The target is a rhodanese-like domain-containing protein. Its site is made mostly of loops, including a proline-rich stretch near the end of the sequence shown, and the binder is a nanobody.

Target sequence: MIRTIDRAALEAGLDAGTVIVIDALPESYYLQQHLPGAINLVADDVADRAGQLLPDKSAQIVTYCSNASCQNSSQVAAQLERLGYRNVSKYAAGIQDWTDAGLPTQSGTVPVRSNSPGSSPTP

Starting nanobody: EVQLVESGGGLVQPGGSLRLSCAASGFTLSYYIMSWVRQAPGKGLEWIGRIFRSGKIEYNPSLKSLVTISRDNSKNTLYLQMNSLRAEDTATYYCATQYGAGGLENLFYWGQGTTVTVSS

Predicted complex (target, then binder):
């Protein structure tokens, strides 16, 4: 069962640096609007990209999509749990709730993981 | 295009001071936890400190007296002020974005680095 988190707890976690937020919507929606600092990760990509994007499986991860009716965030959360991510919740009210509260959003692309300097090559 | 560009490195004499900059473009720097990290020649990565979205700052305790991190949101730029520099501070200095608090494994987007050499 996927736990939920409300807007106030999500905002506090983002401010404190205790939460990583995942936008589960298609890229076209993500590019138009997303929560500040959100990583775009759709269900079809979780198996291929989660290890690179989310190397710490104990991190607090929150998924969201548009609103309480969309399934994208639950699908991503369930797949992350199957891969061993042990602290996954969904922000069920979604970006609609965030924007209705007047909170800021971001658009466009965001930084994606790059190789750390000095990492050893591993075949 | 998303970029992080460090600058301000160079040759400095022991006892000197230097301010490094990390300019972000293509994204809003203050929406992320930002870290400074350094790597001395032949050594591993050493975390220097980070600034949270709220503006709270955490330092590596062994470096806290020597460095100051600041952020200028109007310029989308992160700074590292270093004082009383010693030869041991010779390193490449990087800024990076970070997902959540934690160790170096949570740093995900790195700048190219700027080199500081402390030598007479």
């Amino acid at each position: 069962m996927i736990r939920t988190i409300d807007r106030a707890a999500l905002e506090a976690g983002l401010d404190a640096g205790t939460v990583i937020v995942i936008d589960a919507l298609p890229e076209s929606y993500y590019l138009q609007q997303h929560l500040p600092g959100a990583i775009n990760l759709v269900a079809d990509d979780v198996a291929d990209r989660a290890g690179q994007l989310l190397p710490d499986k104990s991190a607090q991860i929150v998924t969201y999509c548009s609103n309480a009716s969309c399934q994208n965030s639950s699908q991503v959360a369930a797949q992350l749990e199957r891969l061993g991510y042990r602290n996954v919740s969904k922000y069920a009210a979604g970006i609609q709730d965030w924007t209705d509260a007047g909170l800021p959003t971001q658009s466009g692309t965001v930084p994606v993981r790059s190789n750390s300097p000095g990492s050893s090559p591993t075949p | 295009e998303v970029q992080l560009v460090e600058s301000g490195g160079g040759l400095v004499q022991p006892g000197g001071s230097l301010r490094l900059s990390c300019a972000a473009s293509g994204f809003t720097l203050s929406y992320y936890i930002m870290s400074w990290v350094r790597q001395a020649p032949g050594k591993g990565l050493e975390w220097i400190g980070r600034i949270f979205r709220s503006g709270k700052i955490e330092y590596n305790p062994s470096l806290k007296s020597l460095v100051t991190i600041s952020r200028d949101n109007s310029k989308n730029t992160l700074y590292l002020q270093m004082n009383s520099l010693r030869a041991e501070d010779t390193a490449t200095y990087y800024c990076a974005t970070q997902y959540g608090a934690g160790g170096l494994e949570n740093l995900f987007y790195w700048g190219q680095g700027t080199t500081v050499t402390v030598s007479s």

All structures and outcomes here are computed predictions, not measurements. Numbering runs sequentially along each chain, without an antibody scheme. Every substitution is in the binder, and each mutant is compared with the template, the best design so far, which changes only when a mutant scores above it.

## Position 108

What does F to A at position 108, in CDR3, do? The mutant scores about level with the template. Alanine gives up the ring's packing on target P111 and V112 but keeps R113 and the backbone hydrogen bond to S114. Binder T97 and Y99 pick up P111, perhaps compensating.

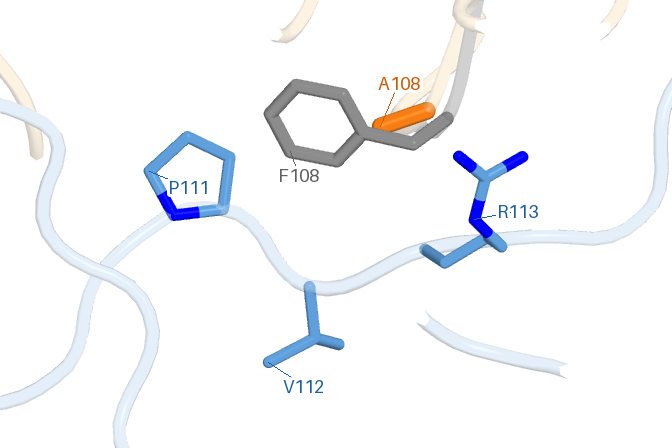
F to A at position 108, with the old side chain gray, the new one orange and target P111, V112 and R113 blue. Dashes in these pictures mark polar contacts in a single prediction; the text follows the consensus of the predictions, so the two can differ.

## Position 100

And G to Y at position 100, also in CDR3? It scores above the template and replaces it. Glycine only grazes target G17 and I20, whereas tyrosine lies against T18, I20 and A59, probably covering nonpolar surface that was going unused.

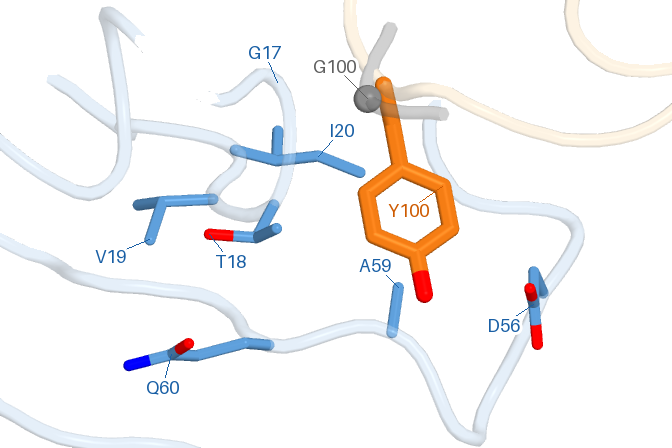
G to Y at position 100, beside target T18, I20 and A59.

## Position 27

How does F to R at position 27, in CDR1, fare? It scores far below the template. Phenylalanine rests on target P111; with arginine, the nanobody cannot be placed reliably. Aromatic faces suit proline rings, and a flexible, charged chain is plausibly a poor substitute.

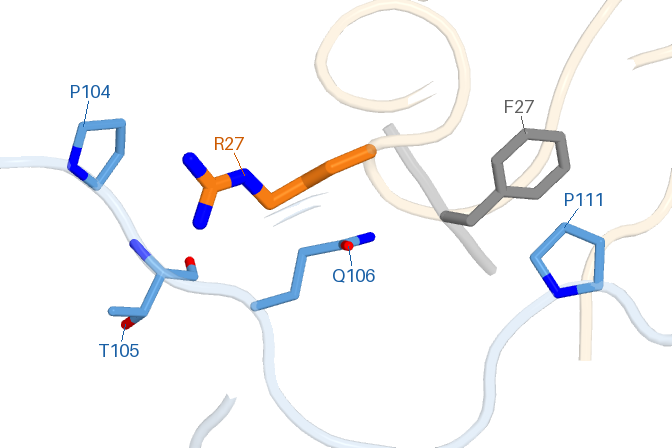
F to R at position 27, overlaid on the template's pose, near target Q106 and P111.

## Positions 31, 100 and 106

What if we combine Y to I at position 31, Y to I at position 100 and N to K at position 106? The mutant scores below the template. In CDR1, I31 keeps target P36 and Q106. In CDR3, I100 trades target A59 for G17 and V19, and K106 turns a glancing contact with target D56 into a salt bridge. Binder R53 loses target L14. No single substitution can be blamed.

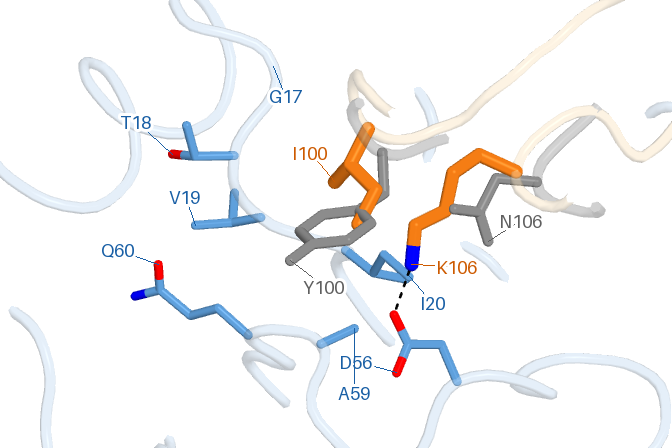
Y to I at position 100 and N to K at position 106, with target I20, D56 and A59.

## Position 52

What comes of F to L at position 52, in CDR2? This mutant scores above the template and is carried forward. Leucine keeps target A16 but releases G17, which binder A101 now lies against. Binder S54 gains a backbone hydrogen bond with target D15, while binder R53 exchanges its D15 salt bridge for a hydrogen bond to the target's P36 backbone. The smaller side chain may let the loop settle closer.

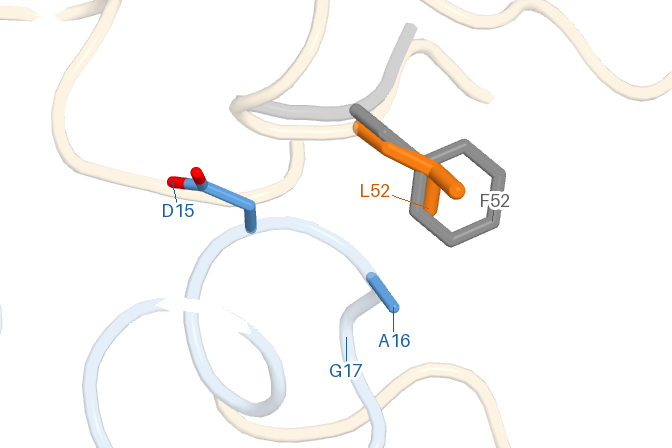
F to L at position 52, beside target D15, A16 and G17.

## Position 32

Where does Y to W at position 32, in CDR1, land? Below the template. Tryptophan adds target V110 to tyrosine's contacts with G37 and P111. However, binder R53 swaps its bond to target P36 back for the D15 salt bridge, suggesting that the bulkier ring disturbs CDR2.

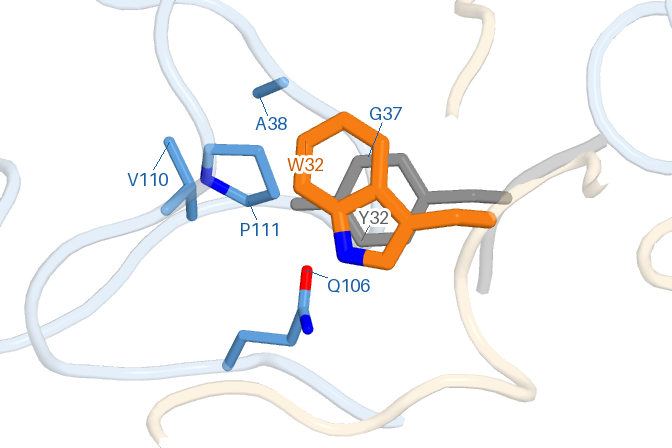
Y to W at position 32, with target G37, V110 and P111.

## Positions 31, 54 and 109

What about Y to W at position 31, S to R at position 54 and Y to N at position 109? Together they score far below the template. W31 keeps target Q106 but loses P36, R54 replaces the backbone bond to target D15 with a salt bridge, and N109 still touches target P111. Binder V2, R53 and Y99 also lose contacts, so the cause could lie in several places.

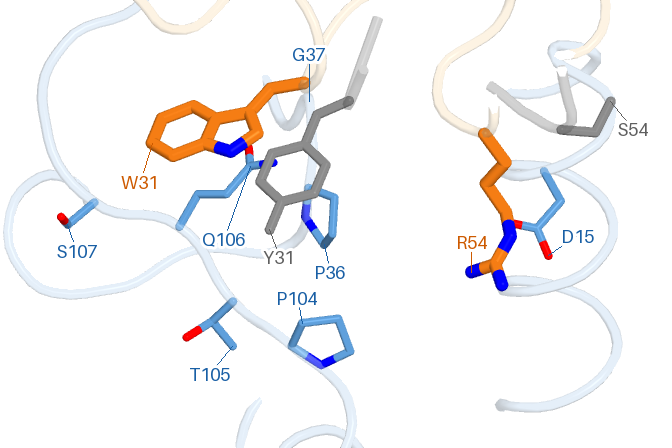
Y to W at position 31 and S to R at position 54, with target D15, P36 and Q106.

## Position 99

How does Y to L at position 99, in CDR3, compare? It roughly ties with the template, so tyrosine stays. Leucine covers the same target isoleucines, I20 and I39, and binder F108 gains target L53. This patch apparently does not require a ring.

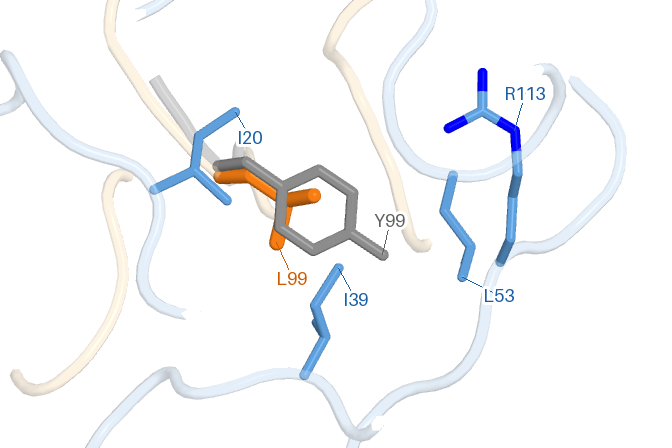
Y to L at position 99, near target I20, I39 and L53.

## Position 108 again

With Y100 and L52 in the binder, what does F to A at position 108 do? Again it scores about even and is not kept. Packing on target P111, V112 and R113 goes, but the backbone bond to S114 survives. Binder T97 and Y109 reach target P111 and V112 respectively, possibly filling in.

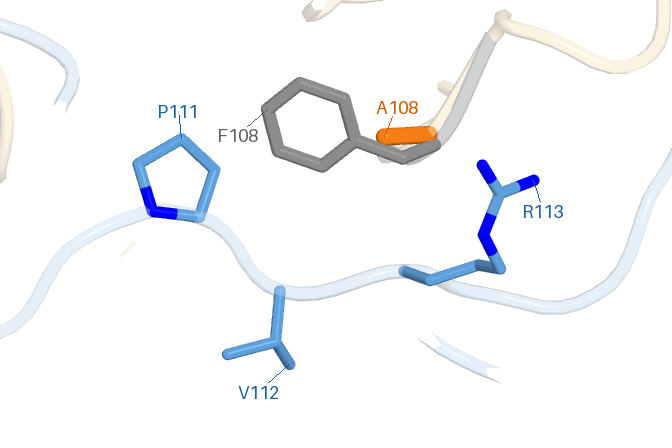
F to A at position 108, beside target P111, V112 and R113.

## Aspartate at position 27

What follows from F to D at position 27? The mutant falls far below the template. Aspartate leaves target P111 and merely brushes Q106. The pose shifts, with binder V2 losing target V110 and P111, and binder Y31 losing target P36.

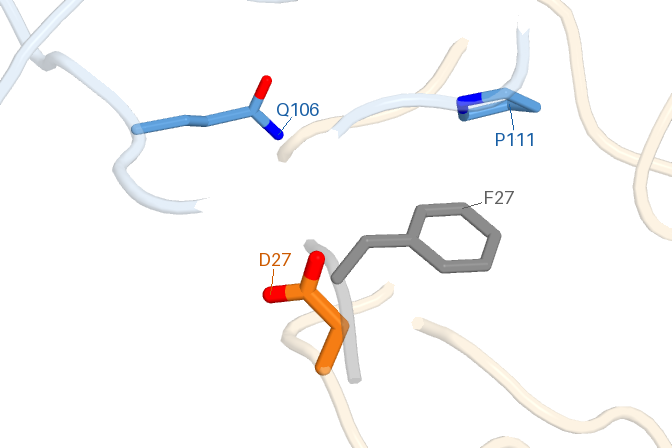
F to D at position 27, with target Q106 and P111.

## Threonine at position 27

And an uncharged option, F to T at position 27? This too scores far below the template. Threonine holds neither P111 nor any other target residue steadily, and binder V2, R53 and L107 lose contacts. Since positive, negative and neutral replacements all fare badly, the missing ring is the likely common cause.

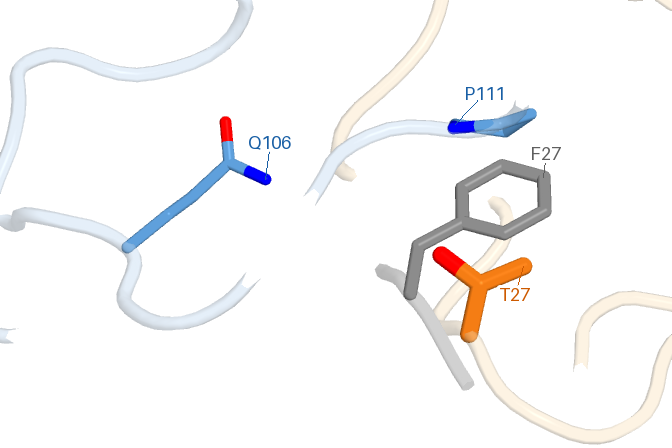
F to T at position 27, with target Q106 and P111.

## Phenylalanine at position 99

What is the effect of Y to F at position 99, which removes a hydroxyl? It scores below the template. Both rings touch target I20 and I39, so the contacts do not explain this. Nor does a simple need for the hydroxyl, since leucine manages without one.

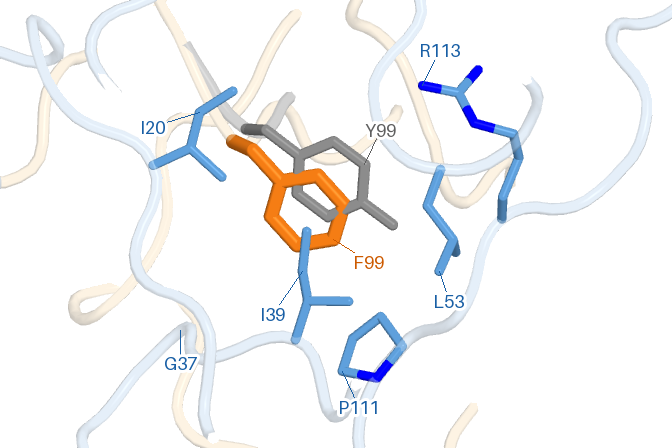
Y to F at position 99, near target I20 and I39.

## Position 105

What happens with a charge reversal in CDR3, E to K at position 105? The mutant scores on a par with the template, which stays. Glutamate sits near the like charge of target D56; lysine packs against that residue and keeps the backbone hydrogen bond to target R113. The repulsion seems to cost little.

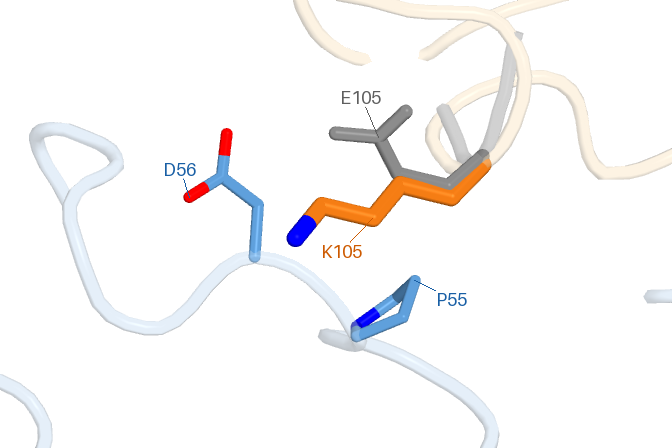
E to K at position 105, beside target P55 and D56.

## Position 53

How about R to K at position 53, in CDR2? It scores far below the template. Arginine contacts target L14 and D15 and hydrogen-bonds to the P36 backbone, while lysine scarcely reaches them. Binder S54 also loses its bond to target D15. Arginine's reach and broad hydrogen-bonding tip probably supply what charge alone cannot.

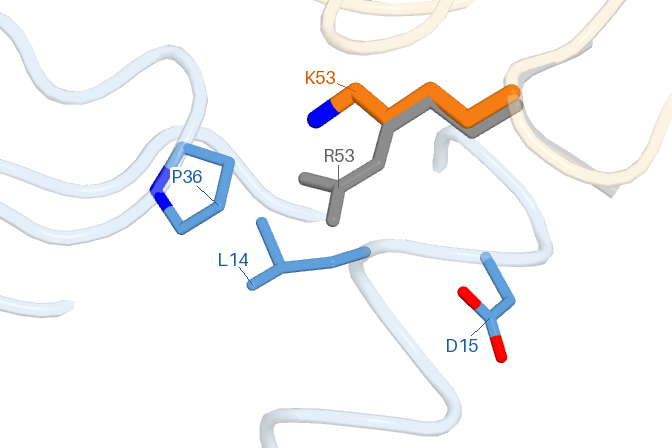
R to K at position 53, with target L14, D15 and P36.

## Positions 32, 99 and 105

What do Y to W at position 32, Y to L at position 99 and E to I at position 105 do together? The mutant scores above the template and succeeds it. W32 adds target I39 and V110, L99 retains target I20 and I39, and I105 rests on target P55, dropping the R113 bond and the like charge beside D56. Binder Y100 gains target V19, and binder N106 hydrogen-bonds to target D56.

Alone, W32 scores below its template and L99 level, while I105 is untested. The substitutions may cooperate, but none can take individual credit.

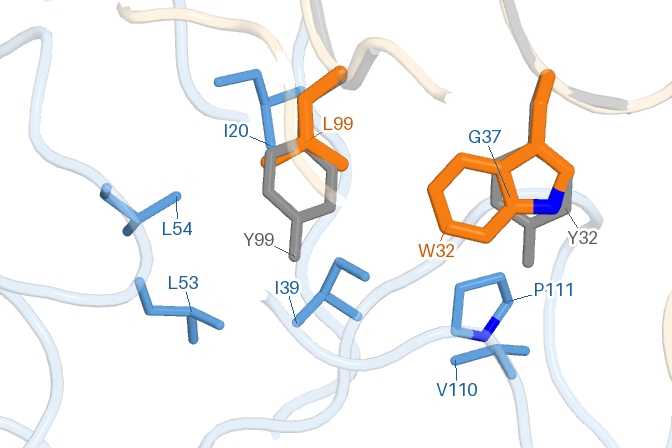
Y to W at position 32 and Y to L at position 99, around target I20, I39, V110 and P111.

## Positions 32, 33 and 108

Where do W to Y at position 32, I to P at position 33 and F to D at position 108 leave us? Far below the template, with no dependable pose to inspect. In the template, W32 and F108 share target I39 and P111, and I33 touches target G17. Proline may distort CDR1, or aspartate may suit those nonpolar surroundings poorly, but the effects cannot be separated.

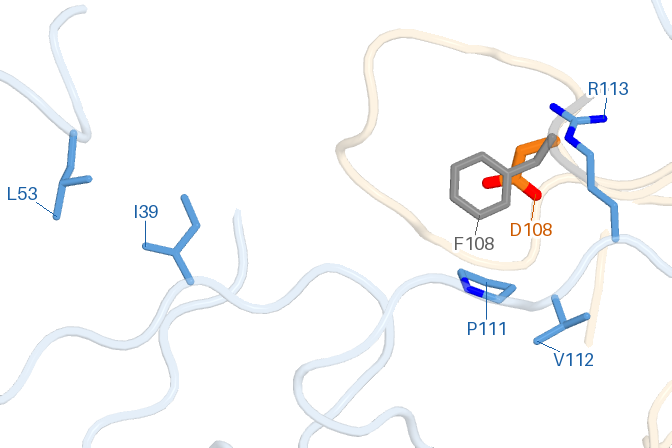
F to D at position 108, with target I39, L53 and P111.

## Positions 53, 54 and 99

How do R to M at position 53, S to H at position 54 and L to M at position 99 fare? They score far below the template, and the binder's placement is uncertain. The original residues meet target L14, P36, D15, I20 and I39. Methionine cannot donate arginine's hydrogen bond, a plausible contributor given the lysine result, though not isolated here.

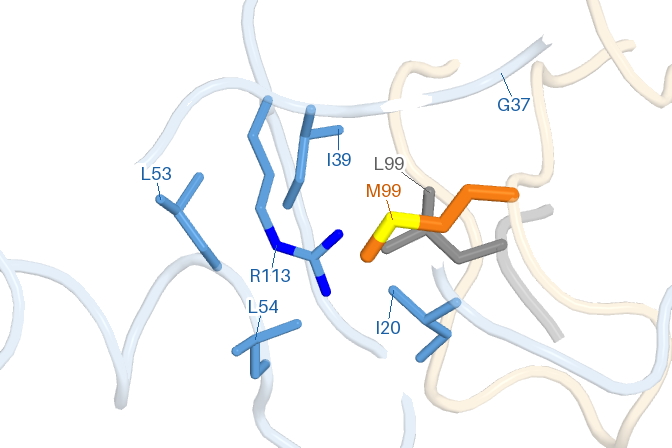
L to M at position 99, near target I20, I39 and L53.

## The resulting design

The best design carries W32, L52, L99, Y100 and I105. It scores far above the starting nanobody, and its interface is predicted with moderate confidence.

Its sequence: EVQLVESGGGLVQPGGSLRLSCAASGFTLSYWIMSWVRQAPGKGLEWIGRILRSGKIEYNPSLKSLVTISRDNSKNTLYLQMNSLRAEDTATYYCATQLYAGGLINLFYWGQGTTVTVSS

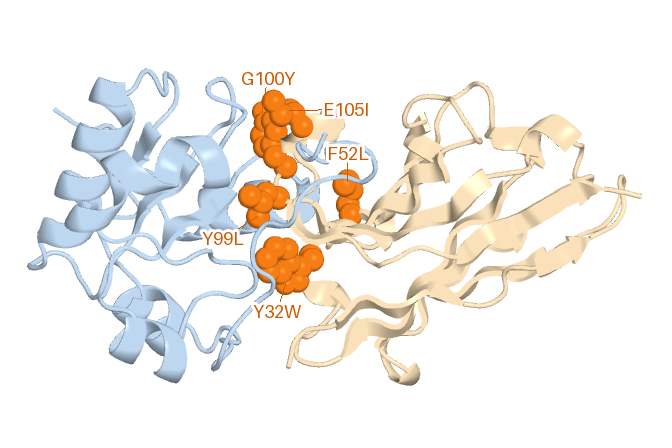
The whole final complex, with the target pale blue, the binder pale orange and side chains that differ from the start as orange spheres.

So what does this target want? The predictions most clearly favor an aromatic ring at binder position 27 against target P111, and arginine at 53 reaching the target's P36 backbone. They also favor tyrosine over glycine at 100, covering target T18, I20 and A59, and leucine over phenylalanine at 52, beside target A16. The binder's hydrophobic W32, L99 and I105 are favored as a set.

Binder residues 107, 108 and 110 hold target R113 and S114 through backbone hydrogen bonds, and the ring at 108 appears dispensable where tested alone. The predictions argue against charged or small polar residues at 27, lysine at 53 and phenylalanine at 99. They show no gain in mutants that add a salt bridge, pointing instead to well-fitted nonpolar contacts and hydrogen bonds to the target's backbone.